Swapping residues in a nanobody against an Actinoplanes DUF2867 protein

The target, a DUF2867 domain-containing protein from Actinoplanes: MTTVSEIDPAPALVTLADLTPVHYRESFTLPITSPSSALPITSPSSASPITSTSGVGPARTAEQWARLVLERAPWKARAQMLTAWTLLGIPLAPPWSRTQVLGWRIVRNTPAAIVLESRAALGITARLVFHTSGTHLTQVMLVRYDHRPGRLVWSRLAPGHRRFIRSLLSRL

The starting binder, a nanobody: EVQLVESGGGLVQAGESLRLSCAASGSISSFAIAGWYRQPPGKQREGVAAIFSDGEAGYAESVKGRFAISKANAKNTVYLQMNSLRPEDTAVYYCKVLSRYRPYWGQGTQVTVSS

This is the structural model for those sequences.
């Protein structure tokens, strides 16, 4: 069941993230053509008028995938993520806001791609991208070092982050 | 700065119930998480239950069906109802809330369950 592959970030997704310069990049992709990925939208966010009435439910948008990965992670993993981000000095977006996913601000949102941003006081700016082609979900993490402490901190955290995000994606 | 004060701990017999309270100074309606952790004697602190801003609750497997977390935003208080207590539930229980900016911890309240 672990079909998550680490890949080089697609240039189009790097451009979409609009982060300059990029000092660190990672990307993972996985297939999503299972019947469960076609289920109708039933969450509170499914009040959107784009819900299909056909016998085959609409494919999930990139936002719906991002929320499934992050906001439907096990409660301990969500608590760990949110806590760790505040310890890095990332102020969480207000949890009641519709313009955020698990504390990260939405800076671009289309049916096929969502771009999330966080800024850490320790000197990193991160862009997290989810893209769906209909057959694959692709995640991209891009980091810019704004100050020297940011580079040092992220260089130590990145290997663990890669393992963690792979584990979150493998649960799909 | 947010201060958290736990209360409701004590000594009880196995099978009895306790209700822990965690009162926060200031408004907590915007917190991302409110929850309870415990540190059993000689062991590491472990997560017991959490309630997220949307009202979703999560529980450690060892307490599911016995414990219930809730919050009263108007009172800035988080509760942990602990039913069917067992000796292995003996621990110092800590309240935690996570604001947009940082975690806050209470000082802890002792719960002791005798057989």
């Amino acid at each position: 069941m672990t079909t998550v592959s680490e890949i080089d970030p697609a240039p189009a997704l790097v451009t979409l993230a609009d982060l300059t310069p990029v000092h660190y990049r990672e990307s993972f992709t996985l297939p999503i053509t299972s019947p469960s990925s076609a289920l109708p939208i039933t969450s509170p966010s499914s009040a959107s008028p784009i819900t299909s009435t056909s016998g085959v439910g609409p494919a999930r948008t990139a936002e719906q995938w991002a929320r499934l990965v992050l906001e439907r992670a096990p409660w301990k993993a969500r608590a760990q993520m949110l806590t760790a981000w505040t310890l890095l000095g990332i102020p969480l977006a207000p949890p009641w806001s519709r313009t955020q996913v698990l504390g990260w601000r939405i800076v671009r949102n289309t049916p096929a791609a969502i771009v999330l941003e966080s800024r850490a006081a320790l000197g990193i700016t991160a862009r997290l991208v989810f893209h769906t082609s209909g057959t694959h979900l692709t995640q991209v993490m891009l980091v810019r070092y704004d100050h020297r402490p940011g580079r040092l901190v992220w260089s130590r955290l990145a290997p663990g982050h890669r393992r963690f995000i792979r584990s979150l994606l493998s649960r799909l | 700065e947010v201060q958290l004060v736990e209360s409701g701990g004590g000594l009880v017999q196995a099978g009895e119930s306790l209700r822990l309270s965690c009162a926060a100074s200031g408004s907590i309606s915007s917190f991302a998480i409110a929850g309870w952790y415990r540190q059993p004697p000689g062991k590491q602190r472990e997560g017991v239950a959490a309630i997220f801003s949307d009202g979703e609750a999560g529980y450690a497997e060892s307490v599911k069906g016995r414990f219930a977390i809730s919050k009263a935003n108007a009172k800035n208080t988080v509760y942990l109802q602990m039913n069917s207590l067992r000796p292995e539930d003996t621990a110092v229980y800590y309240c935690k809330v996570l604001s947009r900016y940082r975690p806050y911890w209470g000082q802890g309240t002792q719960v002791t369950v005798s057989s």

The site has a helical part, including the target's Arg72, Trp75, Arg78, Ala79, Leu82, Thr83, Thr86 and Leu87, and a proline-rich loop from Ile90 to Trp96. The nanobody's CDR2 lies mainly against the tryptophan and arginine end of the helical part, while CDR1 and CDR3 touch both helix and loop. Residues are numbered sequentially along each chain, without an antibody numbering scheme.

Every structure and binding outcome here is predicted by computation, not measured. Each round makes swaps in the incumbent, the best design so far, and is judged against it.

Round 1. Y59E/R100I leaves the nanobody a far weaker predicted binder. In the starting design, Tyr59 in CDR2 makes a backbone hydrogen bond to the target's Trp75, and Arg100 in CDR3 hydrogen-bonds to the target's Leu92 and rests on Pro94. The variant has no reliable pose. Trading a ring for a charge, or a long hydrogen-bond donor for a branched hydrocarbon, could each be responsible.

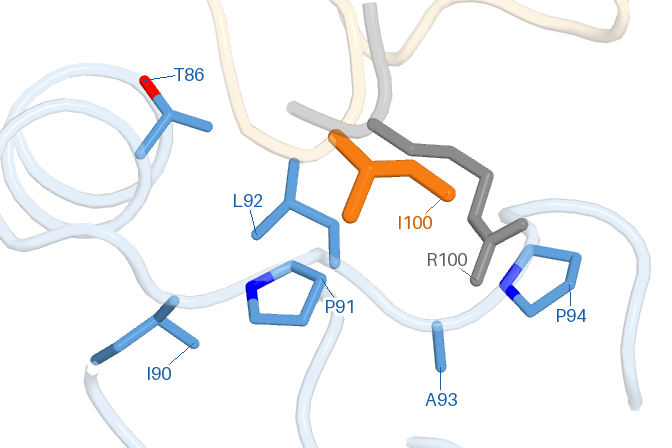
R100I beside the target's Pro91, Leu92 and Pro94, with the variant laid onto the earlier pose, the old side chain gray, the new one orange and target residues blue. Only one of the repeated predictions is pictured each time, with dashes for its possible hydrogen bonds; the text goes by what most predictions agree on, which may be fewer bonds.

Round 2. Carrying F52L/R100G, the binder is predicted to interact far more weakly than the incumbent. Phe52 in CDR2 had lain against the target's Trp75, Arg78 and Leu82. The nanobody now docks differently, with Leu52 on the target's Pro149 and Gly100 just grazing Leu157 and Gly160. Shrinking two large side chains probably leaves too little to hold the original site.

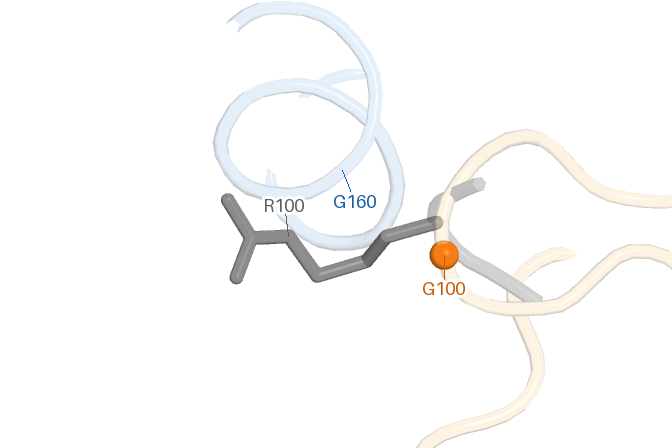
R100G near the target's Gly160, with the earlier binder laid onto the variant's pose.

Round 3. The F52W/Y59H variant is a much weaker binder than the incumbent in prediction, and cannot be placed with confidence. Tryptophan may be too bulky for the space Phe52 fills among the target's Trp75, Arg78 and Leu82. Histidine also makes binder position 59 more polar, so the two effects cannot be separated.

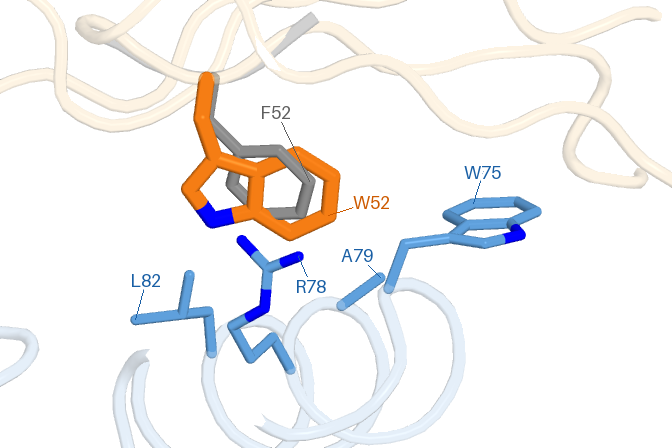
F52W with the target's Trp75, Arg78, Ala79 and Leu82.

Round 4. The computed affinity of the S30T/Y59F variant comes out ahead, and it becomes the incumbent. Thr30 in CDR1 rests on the target's Trp96 as serine did, and Phe59 keeps the backbone bond to Trp75, which needs no side-chain hydroxyl. Elsewhere, the binder's Phe52 picks up the target's Ala79 and its Arg100 picks up Pro95. That suggests a snugger fit, though neither swap can be credited alone.

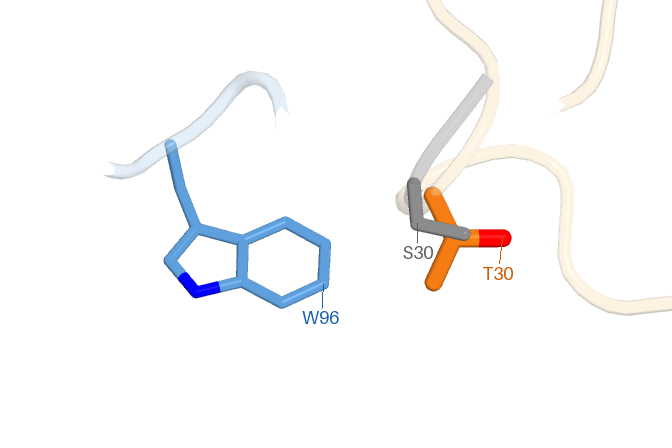
S30T beside the target's Trp96.

Round 5. Given F31S/E56D, the variant is expected to fall far short of the incumbent in binding. Phe31 in CDR1 only brushes the target's Pro95, while Glu56 in CDR2 forms a salt bridge with the target's Arg78. Aspartate keeps that charge on a shorter arm, and serine removes a ring that may support CDR1. No dependable pose emerges to show which matters.

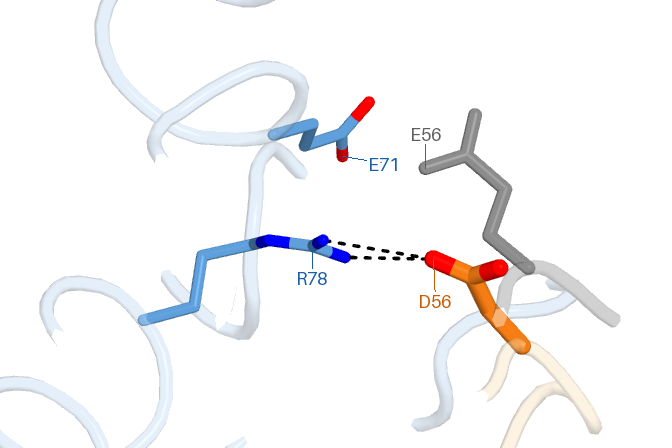
E56D with the target's Glu71 and Arg78.

Round 6. Predicted status of F31S/L98I: affinity greatly diminished versus the incumbent. Leu98 in CDR3 sits against the target's Leu82, Thr83 and Thr86, and isoleucine offers the same bulk with different branching. Again the pose is uncertain. Both rounds that remove the binder's Phe31 end this way, hinting that it matters more than its slight contact suggests.

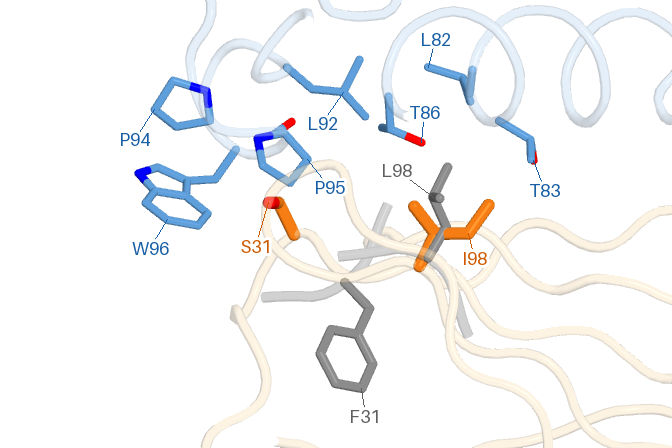
L98I and F31S, with the variant laid onto the earlier pose, near the target's Leu82, Thr83, Thr86 and Pro95.

Round 7. E56D/S99Y leaves the nanobody a much poorer binder by prediction, with no convincing pose. The acid facing the target's Arg78 is shortened again, and Ser99 in CDR3, which only skims the target's Thr86 and Leu92, gains a large ring. Tyrosine may crowd that spot or bend CDR3, but its effect is not isolated.

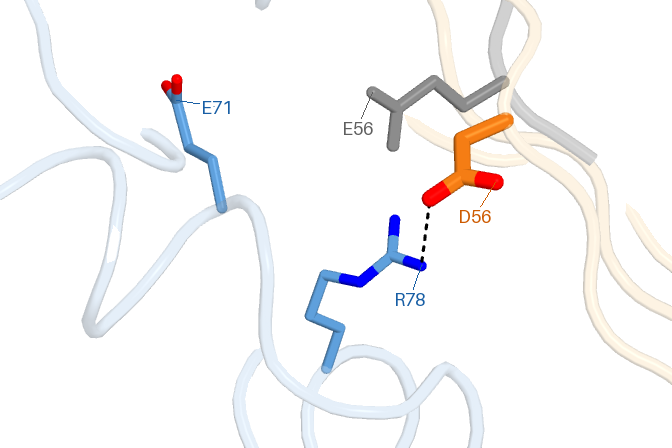
E56D alongside Glu71 and Arg78 of the target.

Round 8. Carrying T30S/I33M, the binder forms a modelled interaction stronger than the incumbent's, and takes its place. The restored Ser30 touches the target's Pro95 as well as Trp96, so threonine is dispensable there. Ile33 in CDR1 had met the target's Ala79 and Leu82, whereas Met33 rests on Ala79 alone. The binder's Arg100 also gains packing against the target's Leu92. Flexible, unbranched methionine may let its neighbours settle better.

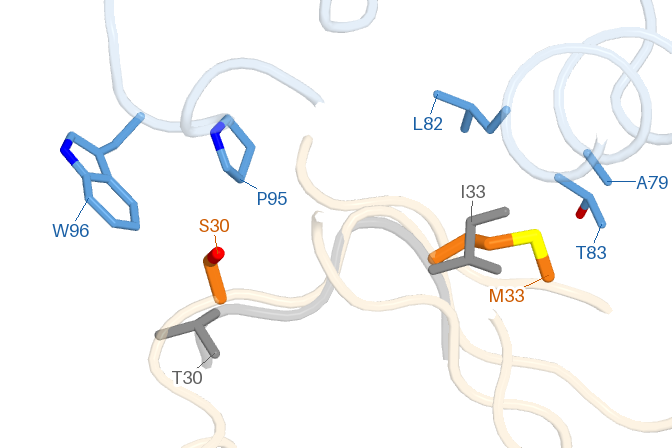
I33M and T30S with the target's Ala79, Leu82, Thr83, Pro95 and Trp96.

Round 9. The M33V/F59Y variant is predicted to be a weaker binder than the incumbent. Val33 gives up the target's Ala79 and hardly reaches Leu82, while Tyr59 keeps the backbone bond to Trp75. The binder's Phe52 also loses Ala79, and its Asp54 loses a salt bridge with Arg78. Valine is plausibly too short for this nonpolar patch, though the returning hydroxyl may contribute.

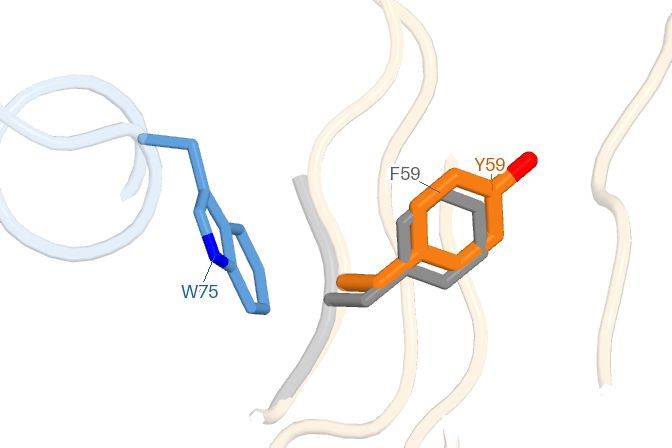
F59Y beside the target's Trp75.

Round 10. The modelled affinity of the F52L/L98S variant comes out far behind the incumbent's. The binder's Phe52 had covered the target's Trp75, Arg78, Ala79 and Leu82, and its Leu98 had covered Leu82, Thr83 and Thr86. With one made smaller and the other small and polar, no pose is trustworthy. The likely cause is lost hydrophobic contact around Leu82.

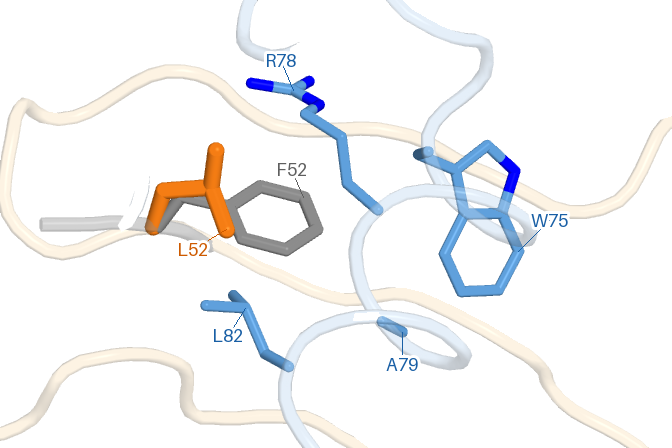
F52L, with the variant laid onto the earlier pose, near the target's Trp75, Arg78, Ala79 and Leu82.

Round 11. Given M33L/L98G, the variant is expected to bind far less well than the incumbent, and its placement is unresolved. Leucine puts a branch where Met33 meets the target's Ala79. Glycine removes the side chain that lay on the target's Leu82, Thr83 and Thr86, and may loosen CDR3. That looks the harsher change, but it is not tested alone.

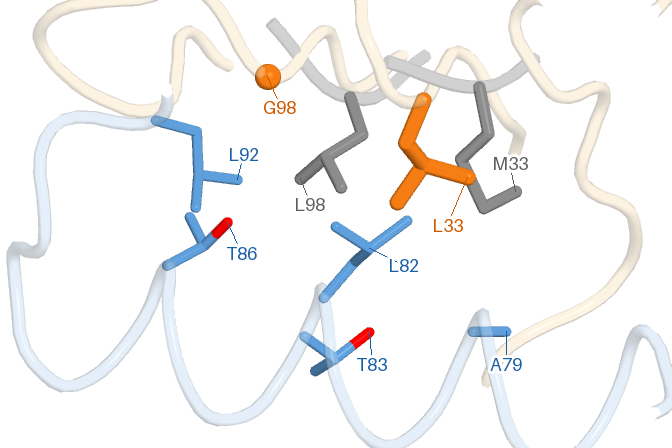
L98G and M33L with the target's Ala79, Leu82, Thr83 and Thr86.

Round 12. Computed status of G58H/F59Y: affinity sharply diminished versus the incumbent. Gly58 in CDR2 lies just within reach of the target's Trp75, next to the backbone bond made by binder residue 59. The variant yields no credible pose. Since Tyr59 is compatible with this site in the starting design and round 9, suspicion falls on histidine crowding the space glycine left open.

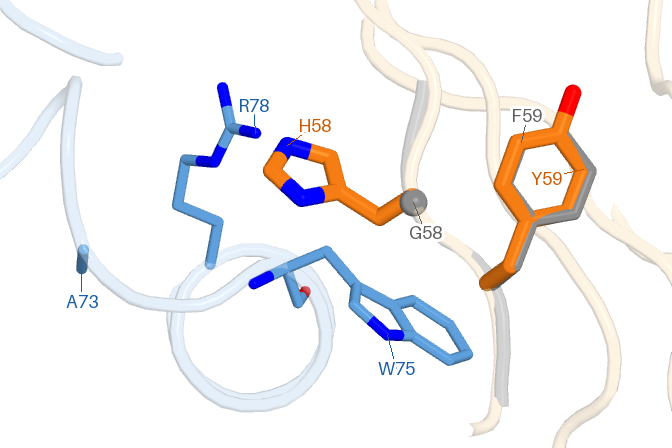
G58H and F59Y, with the variant laid onto the earlier pose, near the target's Ala73, Trp75 and Arg78.

Round 13. E56D/L98I leaves the nanobody a stronger predicted binder, and the new incumbent. Glu56, by now paired with the target's Arg72, gives way to an aspartate that bridges to Arg78. Ile98 keeps leucine's contacts with the target's Leu82, Thr83 and Thr86. The binder's Phe52 loses Ala79, its Asp54 loses Arg78 and its Arg100 loses its packing on Leu92, so the contacts do not readily explain the gain. Both swaps appeared in rounds 5 to 7, where their partners, F31S and S99Y, or the earlier background may have caused the losses.

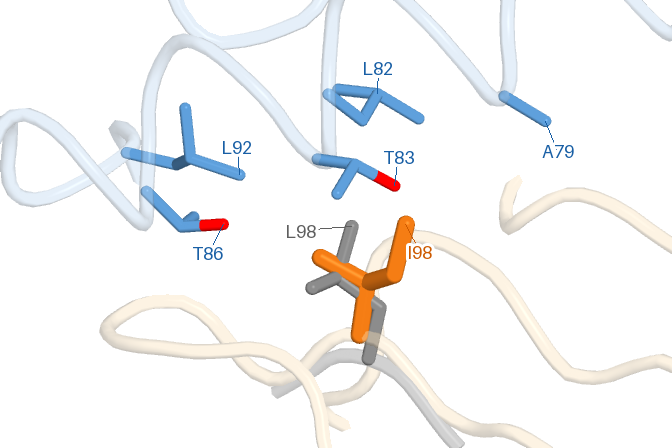
L98I with the target's Leu82, Thr83, Thr86 and Leu92.

Round 14. Carrying F52Y/D56Y, the binder is computed to interact far more weakly than the incumbent, without a well-defined pose. Tyr56 cannot make aspartate's salt bridge with the target's Arg78. Tyr52 meanwhile adds a hydroxyl to the ring that lay among the target's Trp75, Arg78 and Leu82. Lost charge and added bulk could both disturb CDR2.

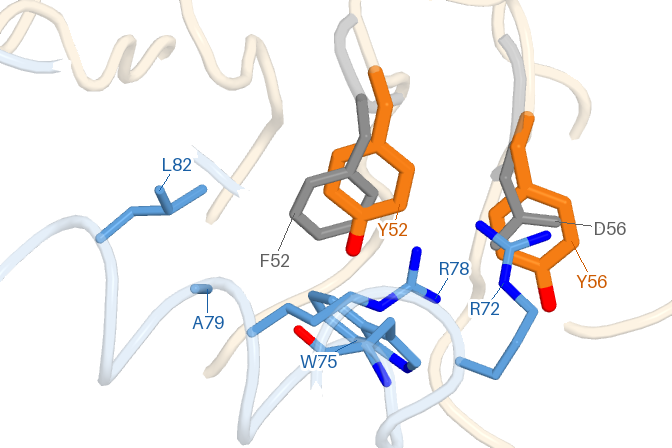
F52Y and D56Y, with the variant laid onto the earlier pose, near the target's Arg72, Trp75, Arg78 and Leu82.

Round 15. The F52Y/Y101M variant is a weaker binder than the incumbent in prediction. Tyr52 keeps phenylalanine's packing and adds hydrogen bonds to the target's backbone at Trp75 and Ala79. Met101 in CDR3 lies on the target's Pro91 as tyrosine did, and the binder's Arg100 and Pro103 gain contacts with Leu92 and Thr86. These additions do not explain the decline. Burying a hydroxyl may cost more than its bonds repay, or proline may prefer an aromatic partner.

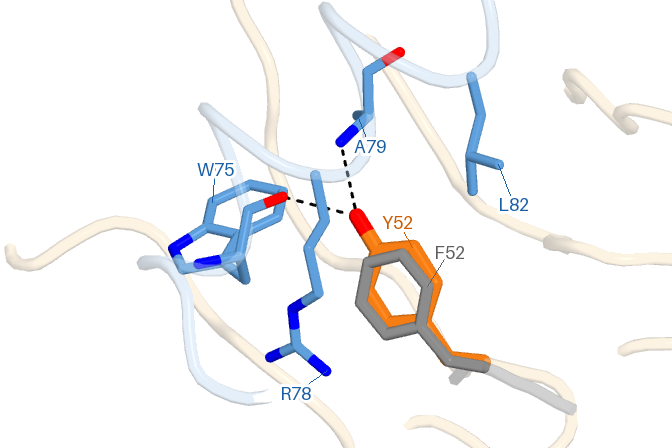
F52Y with the target's Trp75, Arg78, Ala79 and Leu82.

Round 16. The predicted affinity of the D56E/R100F variant comes out behind the incumbent's. Glu56 pairs with the target's Arg72, and the binder's Asp54 takes over Arg78. Phe100 keeps the backbone-to-backbone bond with the target's Leu92 and lies against Leu92, Pro94 and Pro95, but lacks arginine's additional hydrogen bond to that backbone. Packing may not make up for it, though the longer acid could share the blame.

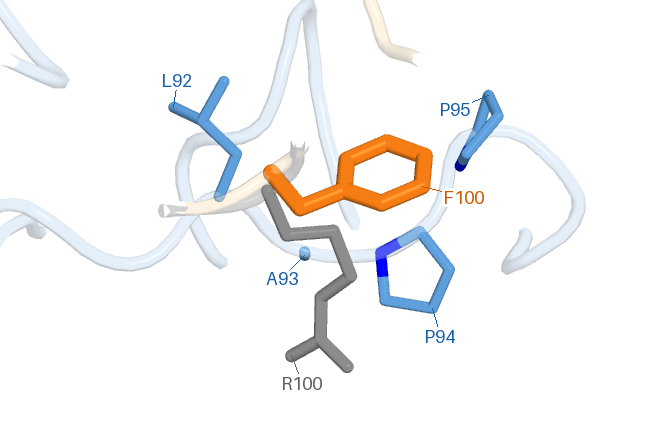
R100F with the target's Leu92, Ala93, Pro94 and Pro95.

Round 17. Given F31Y/S99T, the variant is expected to roughly equal the incumbent in binding, and the incumbent stays. Tyr31 only brushes the target's Pro95, and Thr99 only skims Thr86 and Leu92, like the residues they replace. These marginal positions seem to accept swaps that preserve general size and shape.

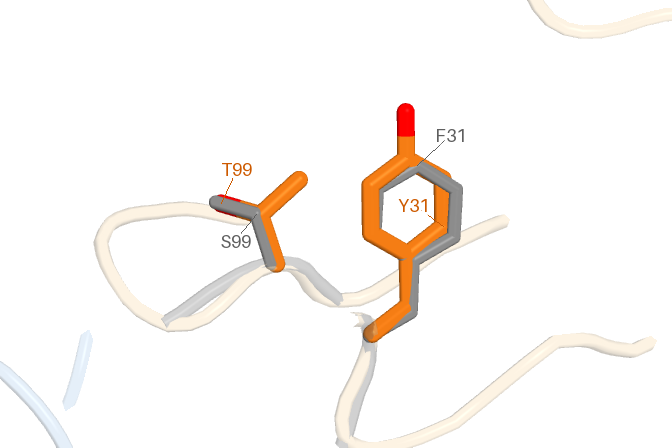
S99T and F31Y, with no target residue close enough to be drawn.

The best design overall comes from round 13 and carries I33M/E56D/Y59F/L98I. It is predicted to bind far better than the start, with a confidently modelled interface.

Its sequence: EVQLVESGGGLVQAGESLRLSCAASGSISSFAMAGWYRQPPGKQREGVAAIFSDGDAGFAESVKGRFAISKANAKNTVYLQMNSLRPEDTAVYYCKVISRYRPYWGQGTQVTVSS

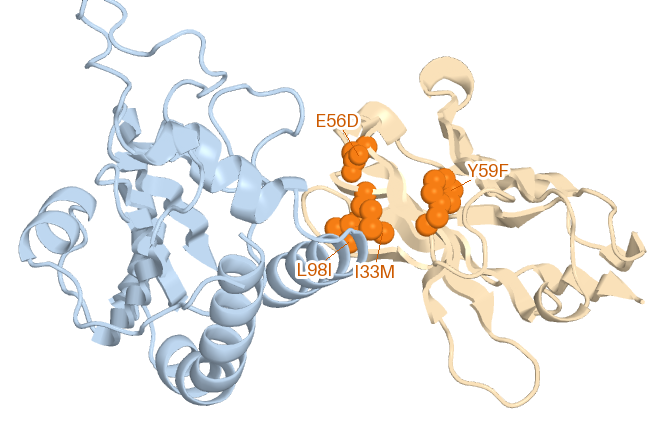
The whole final complex, with the target pale blue, the binder pale orange and the side chains that differ from the start as orange spheres.

Because swaps came in pairs, what this target wants is an inference. On its helical part, the predictions favor hydrophobic side chains that fit closely: the binder's Phe52 against Trp75, Arg78 and Leu82, Met33 over Ala79, and Ile98 across Leu82, Thr83 and Thr86. They favor acids facing the target's arginines, with Asp54 on Arg72 and Asp56 on Arg78. The binder's Phe59 supplies a backbone bond to Trp75, and its Lys96 a hydrogen bond to Thr83.

Along the target's loop, the predictions favor the binder's Arg100, which both bonds to the Leu92 backbone and lies on the prolines, with Tyr101 on Pro91 and a small Ser30 on Trp96. They also favor keeping a ring at binder position 31, glycine at 58 and a small residue at 99. They weigh against replacing Phe52 or Arg100, shrinking residues 33 or 98, removing the acid at 56, and putting glutamate or histidine at 59.